# Editing a minibinder against prefoldin subunit beta

This site on prefoldin subunit beta, from a Candidatus Aenigmatarchaeota archaeon, posed a problem of mixed chemistry. Its helices presented hydrophobic side chains beside glutamates, lysines and an arginine, so a binder had to cover greasy surface while accommodating nearby charges.

Target sequence: MNEEQTQAMVMQFQQYQQQLQSVLIQKETLQMQLMEMNKAVEELDSSKNEKAYKITGQIMVSKPVEDIKKELLETKEALEIRIQSMEKTEEKITLKLKEMESELRKLMK

Starting minibinder: MSKEEIIIALLLQIFSVLLLELARSKSPKAKRILRELQRLMKKAKNPREYYEIYIKVLDEFRS

The predicted pose of the binder on its target:
Amino acid sequence: MNEEQTQAMVMQFQQYQQQLQSVLIQKETLQMQLMEMNKAVEELDSSKNEKAYKITGQIMVSKPVEDIKKELLETKEALEIRIQSMEKTEEKITLKLKEMESELRKLMK
Amino acid sequence: MSKEEIIIALLLQIFSVLLLELARSKSPKAKRILRELQRLMKKAKNPREYYEIYIKVLDEFRS
Repeated sequence: MNEEQTQAMVMQFQQYQQQLQSVLIQKETLQMQLMEMNKAVEELDSSKNEKAYKITGQIMVSKPVEDIKKELLETKEALEIRIQSMEKTEEKITLKLKEMESELRKLMK
Repeated sequence: MSKEEIIIALLLQIFSVLLLELARSKSPKAKRILRELQRLMKKAKNPREYYEIYIKVLDEFRS
């Protein structure tokens, strides 16, 4: 392997590492949002109120608790799909790194 | 710097990323492998010895 090929592999690794860091940060952000939504559902269930306030932009709207819970569930399902998609991307990047490892180890034999 | 030294340096970087991801899995196997790796790395004196330790530990983990 010549110097140009080595530099290309170093740059390729750096790109994969940056992509992996980005995916992990995005996934963690979505997981935090999911945790906050789960807490909101628990609070609605324990309160026994028929209505609660929903913040939409800069306004607060009074809505039936059942409607708020339905909306939270739908958003939760969307977040879980996005998290699953990011986990698949993370898996693909990890596979690329393992392929680079395998190729580099062949050069060491 | 020799071609071998460059390849070892890149492999060590790749290993670090791959091990970090395994640590995020929180599995008991991953925790055990990370502790063994940490223990063996205290004795390494150069990049070649670090490389040999990574290979040994990762190959055992993947087997």

All structures and binding changes were computed by a model, not measured.

The 63-residue binder initially laid its first helix across target Phe13, Leu97 and Leu104, while its third helix reached target Glu101, Arg105 and Met108. Each round edited the current lead, the best binder so far, and was compared with it.

## Round 1: Ile7 to Leu, Val17 to Phe

The predicted effect of Ile7 to Leu with Val17 to Phe was strongly unfavorable for binding. Binder Ile7 had rested against target Met1, Leu104, Leu107 and Met108, and Val17 against target Phe13, Gln17 and Leu97. The variant could not be placed reliably, leaving the cause unresolved.

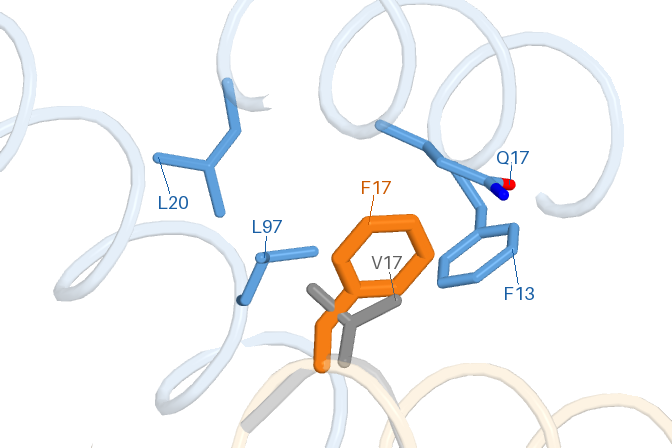
Val17 to Phe is shown with the old side chain gray, the new one orange, and target Phe13, Gln17, Leu20 and Leu97 blue. Only one of the repeated predictions is pictured each time, with dashes for its possible hydrogen bonds; the description keeps to bonds found in a majority of the models.

## Round 2: Val17 to Lys, Glu21 to Thr

When Val17 to Lys and Glu21 to Thr entered the binder, predicted affinity fell sharply. No dependable complex emerged. Placing a charge beside target Phe13 and Leu97 may have outweighed any relief of repulsion between binder Glu21 and target Glu90.

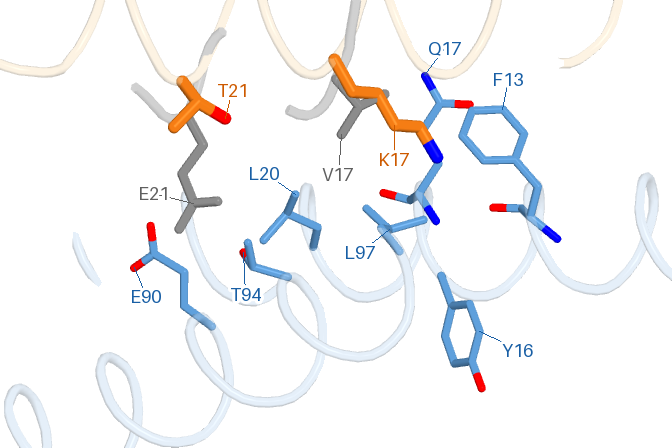
Val17 to Lys and Glu21 to Thr are overlaid on the earlier pose near target Phe13, Glu90 and Leu97.

## Round 3: Lys3 to Arg, Leu10 to Asn

Swapped into the current lead, Lys3 to Arg and Leu10 to Asn severely impaired modelled binding. Binder Lys3 had only grazed target Met1, whereas Leu10 had nestled among target Met9, Val10, Phe13 and Leu104. A polar amide plausibly suited that hydrophobic cluster poorly, although the new geometry was uncertain.

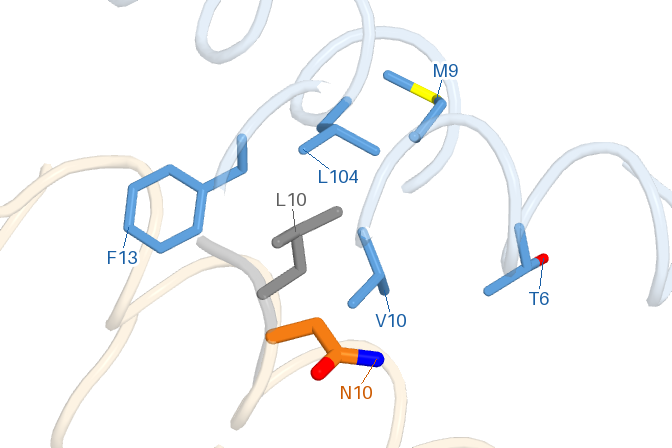
Leu10 to Asn is overlaid on the earlier pose among target Met9, Val10, Phe13 and Leu104.

## Round 4: Leu11 to Ala, Tyr51 to Phe

Per the model, Leu11 to Ala with Tyr51 to Phe greatly impaired recognition. Alanine still reached target Leu104 but lost Glu101 and Arg105, while phenylalanine preserved the contact with target Met108. Binder Ile7 also left target Leu104. These contacts did not establish which edit was responsible.

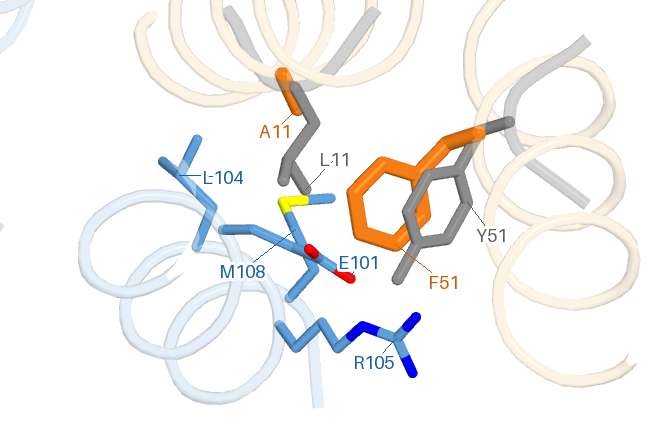
Leu11 to Ala and Tyr51 to Phe appear with target Glu101, Leu104, Arg105 and Met108.

## Round 5: Leu18 to Met, Arg62 to Phe

With Leu18 to Met and Arg62 to Phe, the complex was expected to be less stable. Methionine retained leucine's contact with target Lys98. Phenylalanine merely brushed that lysine and could not replace arginine's salt bridge to target Glu101, the likelier source of the loss.

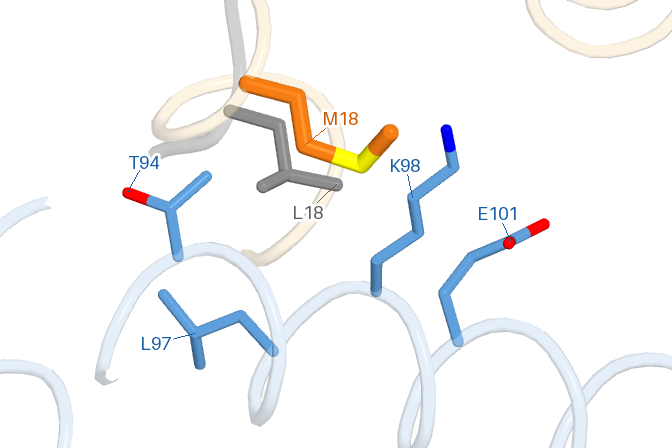
Leu18 to Met appears beside target Leu97, Lys98 and Glu101.

## Round 6: Leu11 to Ala, Ile55 to Pro

The computed effect of Leu11 to Ala with Ile55 to Pro was highly unfavorable for binding. Both original residues had touched target Arg105, and the variant found no convincing placement. Proline, lacking a backbone amide hydrogen, may have disrupted the binder's third helix.

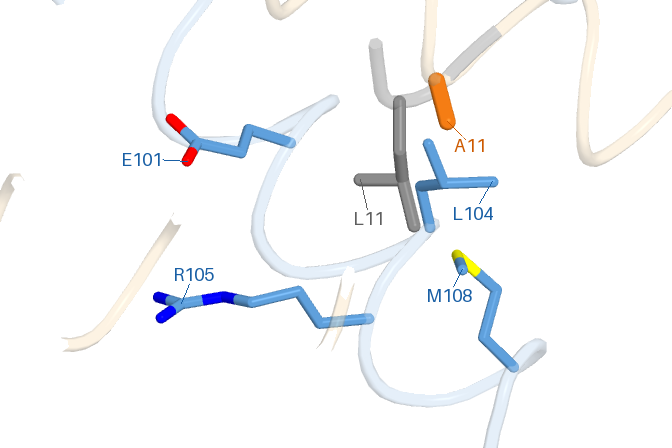
Leu11 to Ala appears near target Glu101, Leu104 and Arg105.

## Round 7: Ile6 to Gln, Val17 to Phe

Introducing Ile6 to Gln and Val17 to Phe lowered predicted affinity. Glutamine largely lost the contact with target Thr6, while phenylalanine kept valine's partners and added target Leu20. The ring could therefore be accommodated, but the pair brought no net benefit.

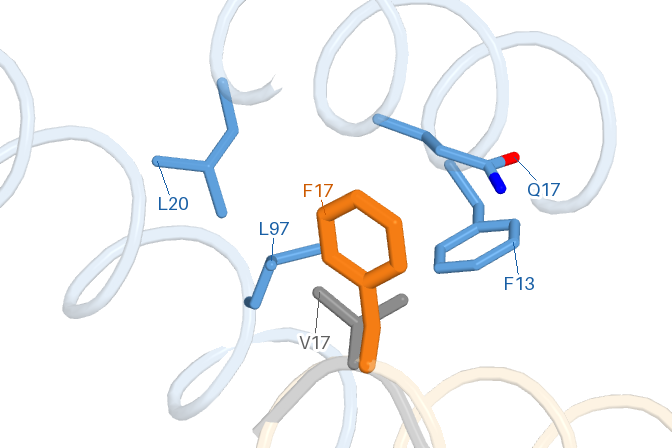
Val17 to Phe appears among target Phe13, Gln17, Leu20 and Leu97.

## Round 8: Ile8 to Leu, Ile55 to Ser

Placed in the current lead, Ile8 to Leu and Ile55 to Ser boosted modelled binding. Leucine stayed against target Met108, while serine replaced a nonpolar contact with a hydrogen bond to target Arg105, plausibly a better match for that charged group. Binder Leu11 took over contact with target Met108 from binder Glu4 and Ile7. Neither edit could be credited alone, and both were carried forward.

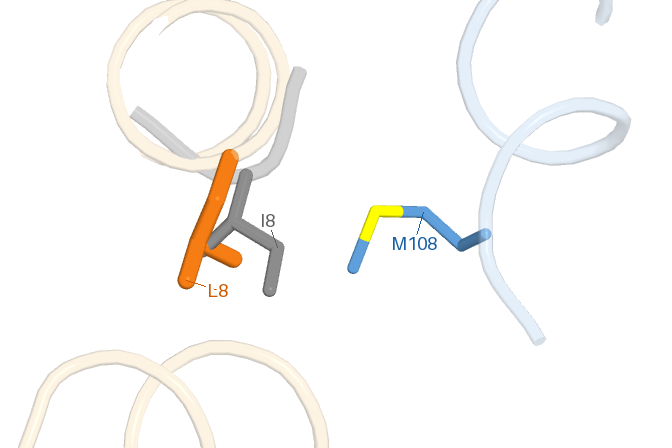
Ile8 to Leu appears beside target Met108.

## Round 9: Lys3 to Leu, Arg62 to Tyr

According to the model, Lys3 to Leu with Arg62 to Tyr weakened recognition. Leucine touched target Asn2 and Thr6 but forfeited lysine's hydrogen bond to the target Met1 backbone. Tyrosine leaned on target Lys98, giving up the salt bridge to Glu101. The new packing apparently did not repay these polar losses.

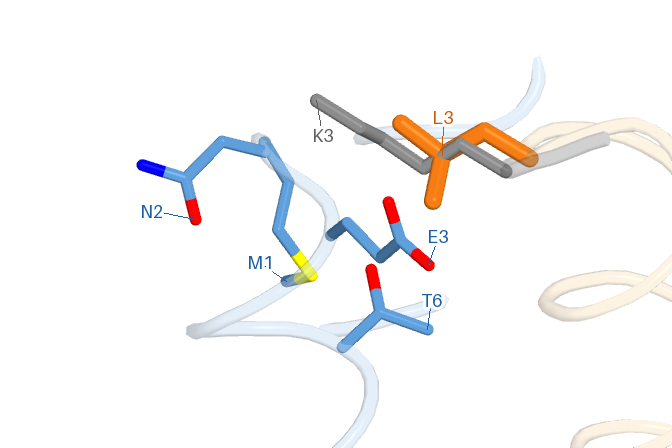
Lys3 to Leu appears near target Met1, Asn2 and Thr6.

## Round 10: Leu10 to Gln, Ser55 to Lys

Given Leu10 to Gln and Ser55 to Lys, the complex was predicted to be much less stable. Its arrangement was uncertain, but glutamine would bring polarity into the cluster around target Phe13, and lysine would replace the hydrogen bond to target Arg105 with a like charge.

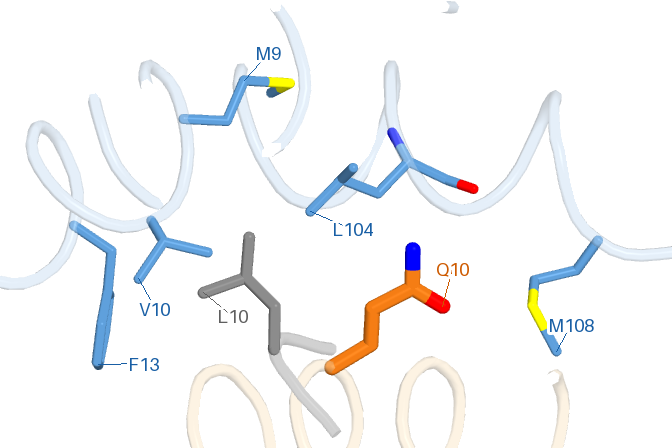
Leu10 to Gln is overlaid on the earlier pose among target Met9, Val10, Phe13 and Leu104.

## Round 11: Leu11 to Phe, Gln13 to Leu

Leu11 to Phe with Gln13 to Leu was strongly unfavorable for predicted binding. Binder Leu11 had fitted among target Glu101, Leu104, Arg105 and Met108, and binder Gln13 had adjoined target Phe13. Crowding by the new ring was possible, but no reliable structure confirmed it.

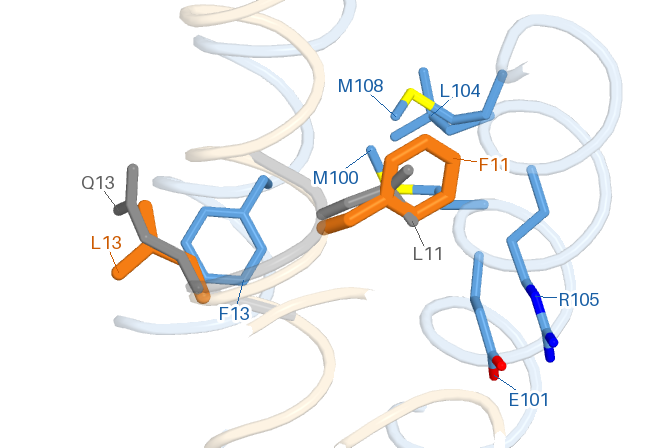
Leu11 to Phe and Gln13 to Leu are overlaid on the earlier pose near target Phe13, Leu104 and Arg105.

## Round 12: Leu10 to Met, Glu21 to Tyr

When the binder received Leu10 to Met and Glu21 to Tyr, computed affinity dropped steeply. No trustworthy pose explained why. Flexible methionine may have fitted between target Phe13 and Leu104 less well, or tyrosine may have been too bulky where glutamate had skimmed target Lys98.

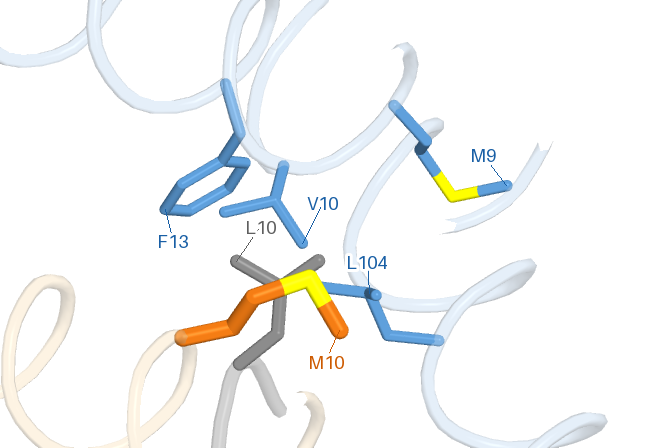
Leu10 to Met appears among target Met9, Val10, Phe13 and Leu104.

## Round 13: Leu11 to Ala, Val17 to Ile

Swapped into the current lead, Leu11 to Ala and Val17 to Ile left modelled binding about the same and were not retained. Alanine kept only target Leu104, while isoleucine kept target Phe13 and lost Leu97. Alanine was thus tolerable here, suggesting that the losses in rounds 4 and 6 depended on the partner edits or the earlier background.

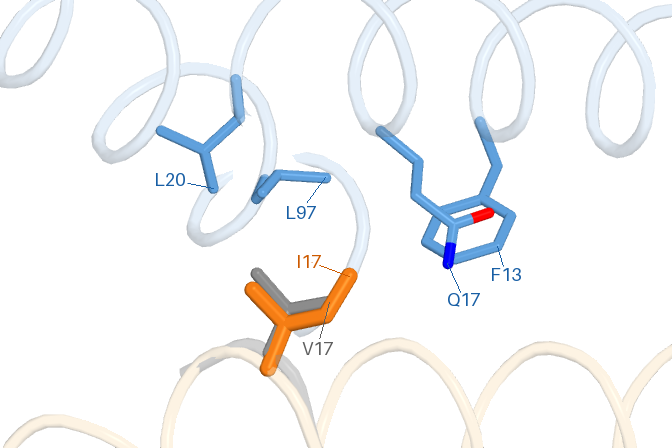
Val17 to Ile appears near target Phe13 and Leu97.

## Round 14: Phe15 to Ile, Arg24 to Asp

The model indicated that Phe15 to Ile with Arg24 to Asp severely impaired recognition. Binder Phe15 had lain against target Glu101 and Arg105, and Arg24 had formed a salt bridge with target Glu90. Aspartate could have turned that attraction into repulsion, although the variant's placement was unresolved.

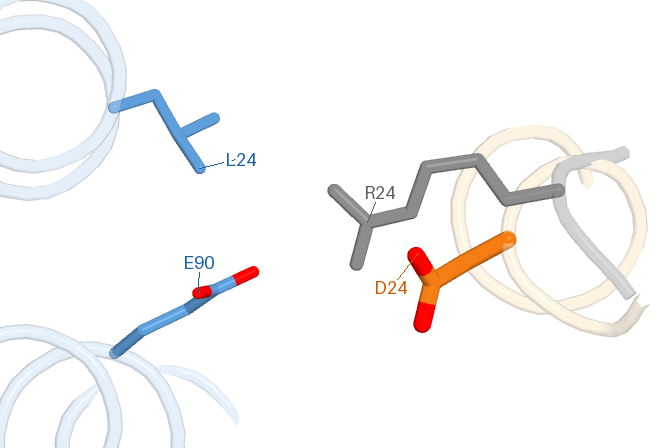
Arg24 to Asp is overlaid on the earlier pose beside target Leu24 and Glu90.

## Round 15: Arg48 to Gly, Asp59 to Glu

On acquiring Arg48 to Gly and Asp59 to Glu, the binder was expected to form a far less stable complex. No clear binding mode remained. Glycine removed a side chain that had touched target Met108 and may have loosened the helix, while the longer glutamate may have misaligned the salt bridge to target Arg105.

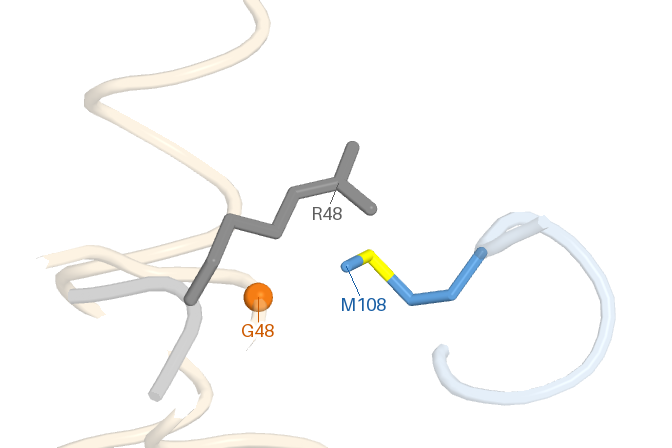
Arg48 to Gly is overlaid on the earlier pose beside target Met108.

## Round 16: Phe15 to Gln, Glu21 to Gln

The predicted effect of Phe15 to Gln with Glu21 to Gln was favorable for binding. Binder Gln15 hydrogen-bonded to target Glu101, which the ring had only covered. Binder Gln21, replacing a scarcely engaged acid, met target Leu20 and hydrogen-bonded to Glu90. Neutral amides probably suited these carboxylates by donating hydrogen bonds without repulsion. Both edits were carried forward, although binder Ser55 lost its bond to target Arg105.

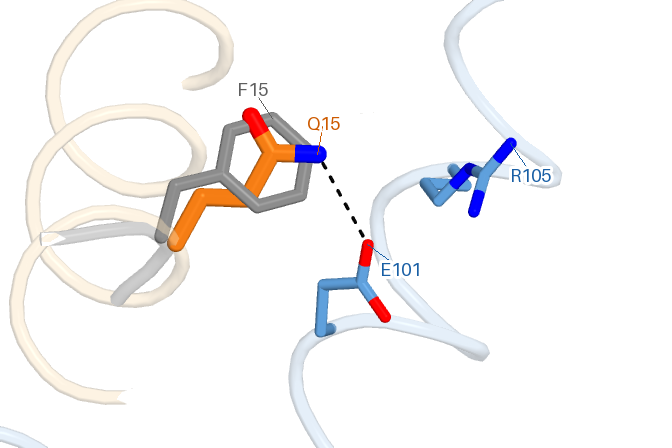
Phe15 to Gln appears beside target Glu101 and Arg105.

## Round 17: Leu8 to Phe, Leu18 to Thr

Putting Leu8 to Phe and Leu18 to Thr into the binder reduced predicted affinity. Phenylalanine engaged target Met108 more fully, but threonine lost leucine's contacts with target Leu97, Lys98 and Glu101. Binder Gln15 also lost its hydrogen bond. Threonine was plausibly too short to span this surface.

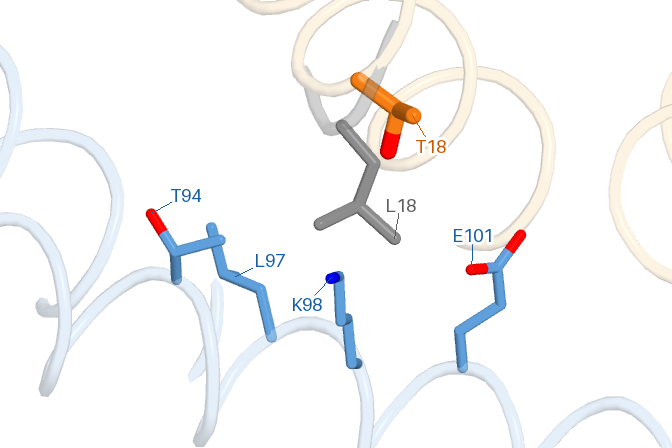
Leu18 to Thr appears near target Leu97, Lys98 and Glu101.

## Round 18: Glu4 to Arg, Leu58 to Ile

In the current lead, Glu4 to Arg and Leu58 to Ile did not appreciably alter modelled binding and were not kept. Arginine hydrogen-bonded to the target Met108 backbone, where glutamate had made no lasting contact, and isoleucine lost a marginal contact with target Glu101. Binder Arg48 left target Met108, perhaps offsetting the gain.

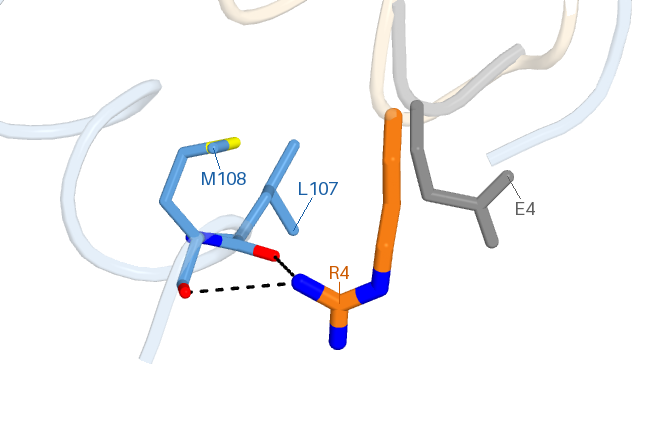
Glu4 to Arg appears beside target Leu107 and Met108.

## The resulting design

The best design came from round 16 and combined Ile8 to Leu, Phe15 to Gln, Glu21 to Gln and Ile55 to Ser. It was predicted to bind far better than the start, with a confidently modelled interface.

Final sequence: MSKEEIILALLLQIQSVLLLQLARSKSPKAKRILRELQRLMKKAKNPREYYEIYSKVLDEFRS

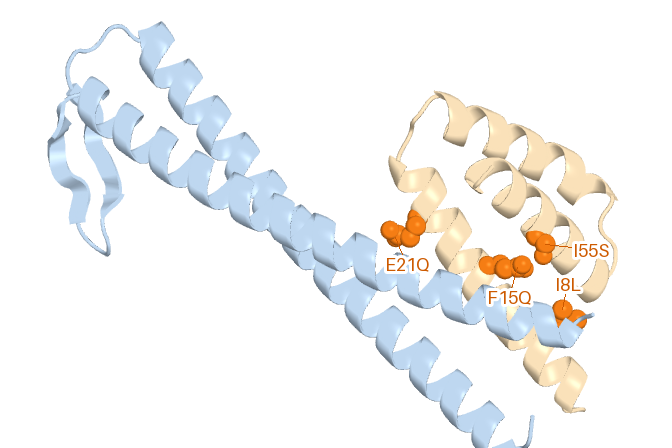
The final complex is shown with the target pale blue, the binder pale orange and the changed side chains as orange spheres.

## What the predictions favored

The predictions favored an aliphatic face on the binder's first helix: Ile7, Leu10, Leu11, Ile14, Val17 and Leu18, covering the target surface around Phe13, Leu97, Leu104 and Leu107. Every variant replacing Leu10 fared far worse, whereas Leu11 could shrink in one context.

Around this face, they favored matched polar groups: glutamines at binder positions 15 and 21 for target Glu101 and Glu90, arginines at 62 and 24 for those same acids, aspartate at 59 for target Arg105, and lysine at 3 for the target Met1 backbone.

They disfavored polar residues at binder position 10, lysine at 17, a short side chain at 18, aromatics at 11 or 62, like charges facing the target from 24 or 55, and proline or glycine in the third helix. Because all edits came in pairs, these single-position preferences remained inferences.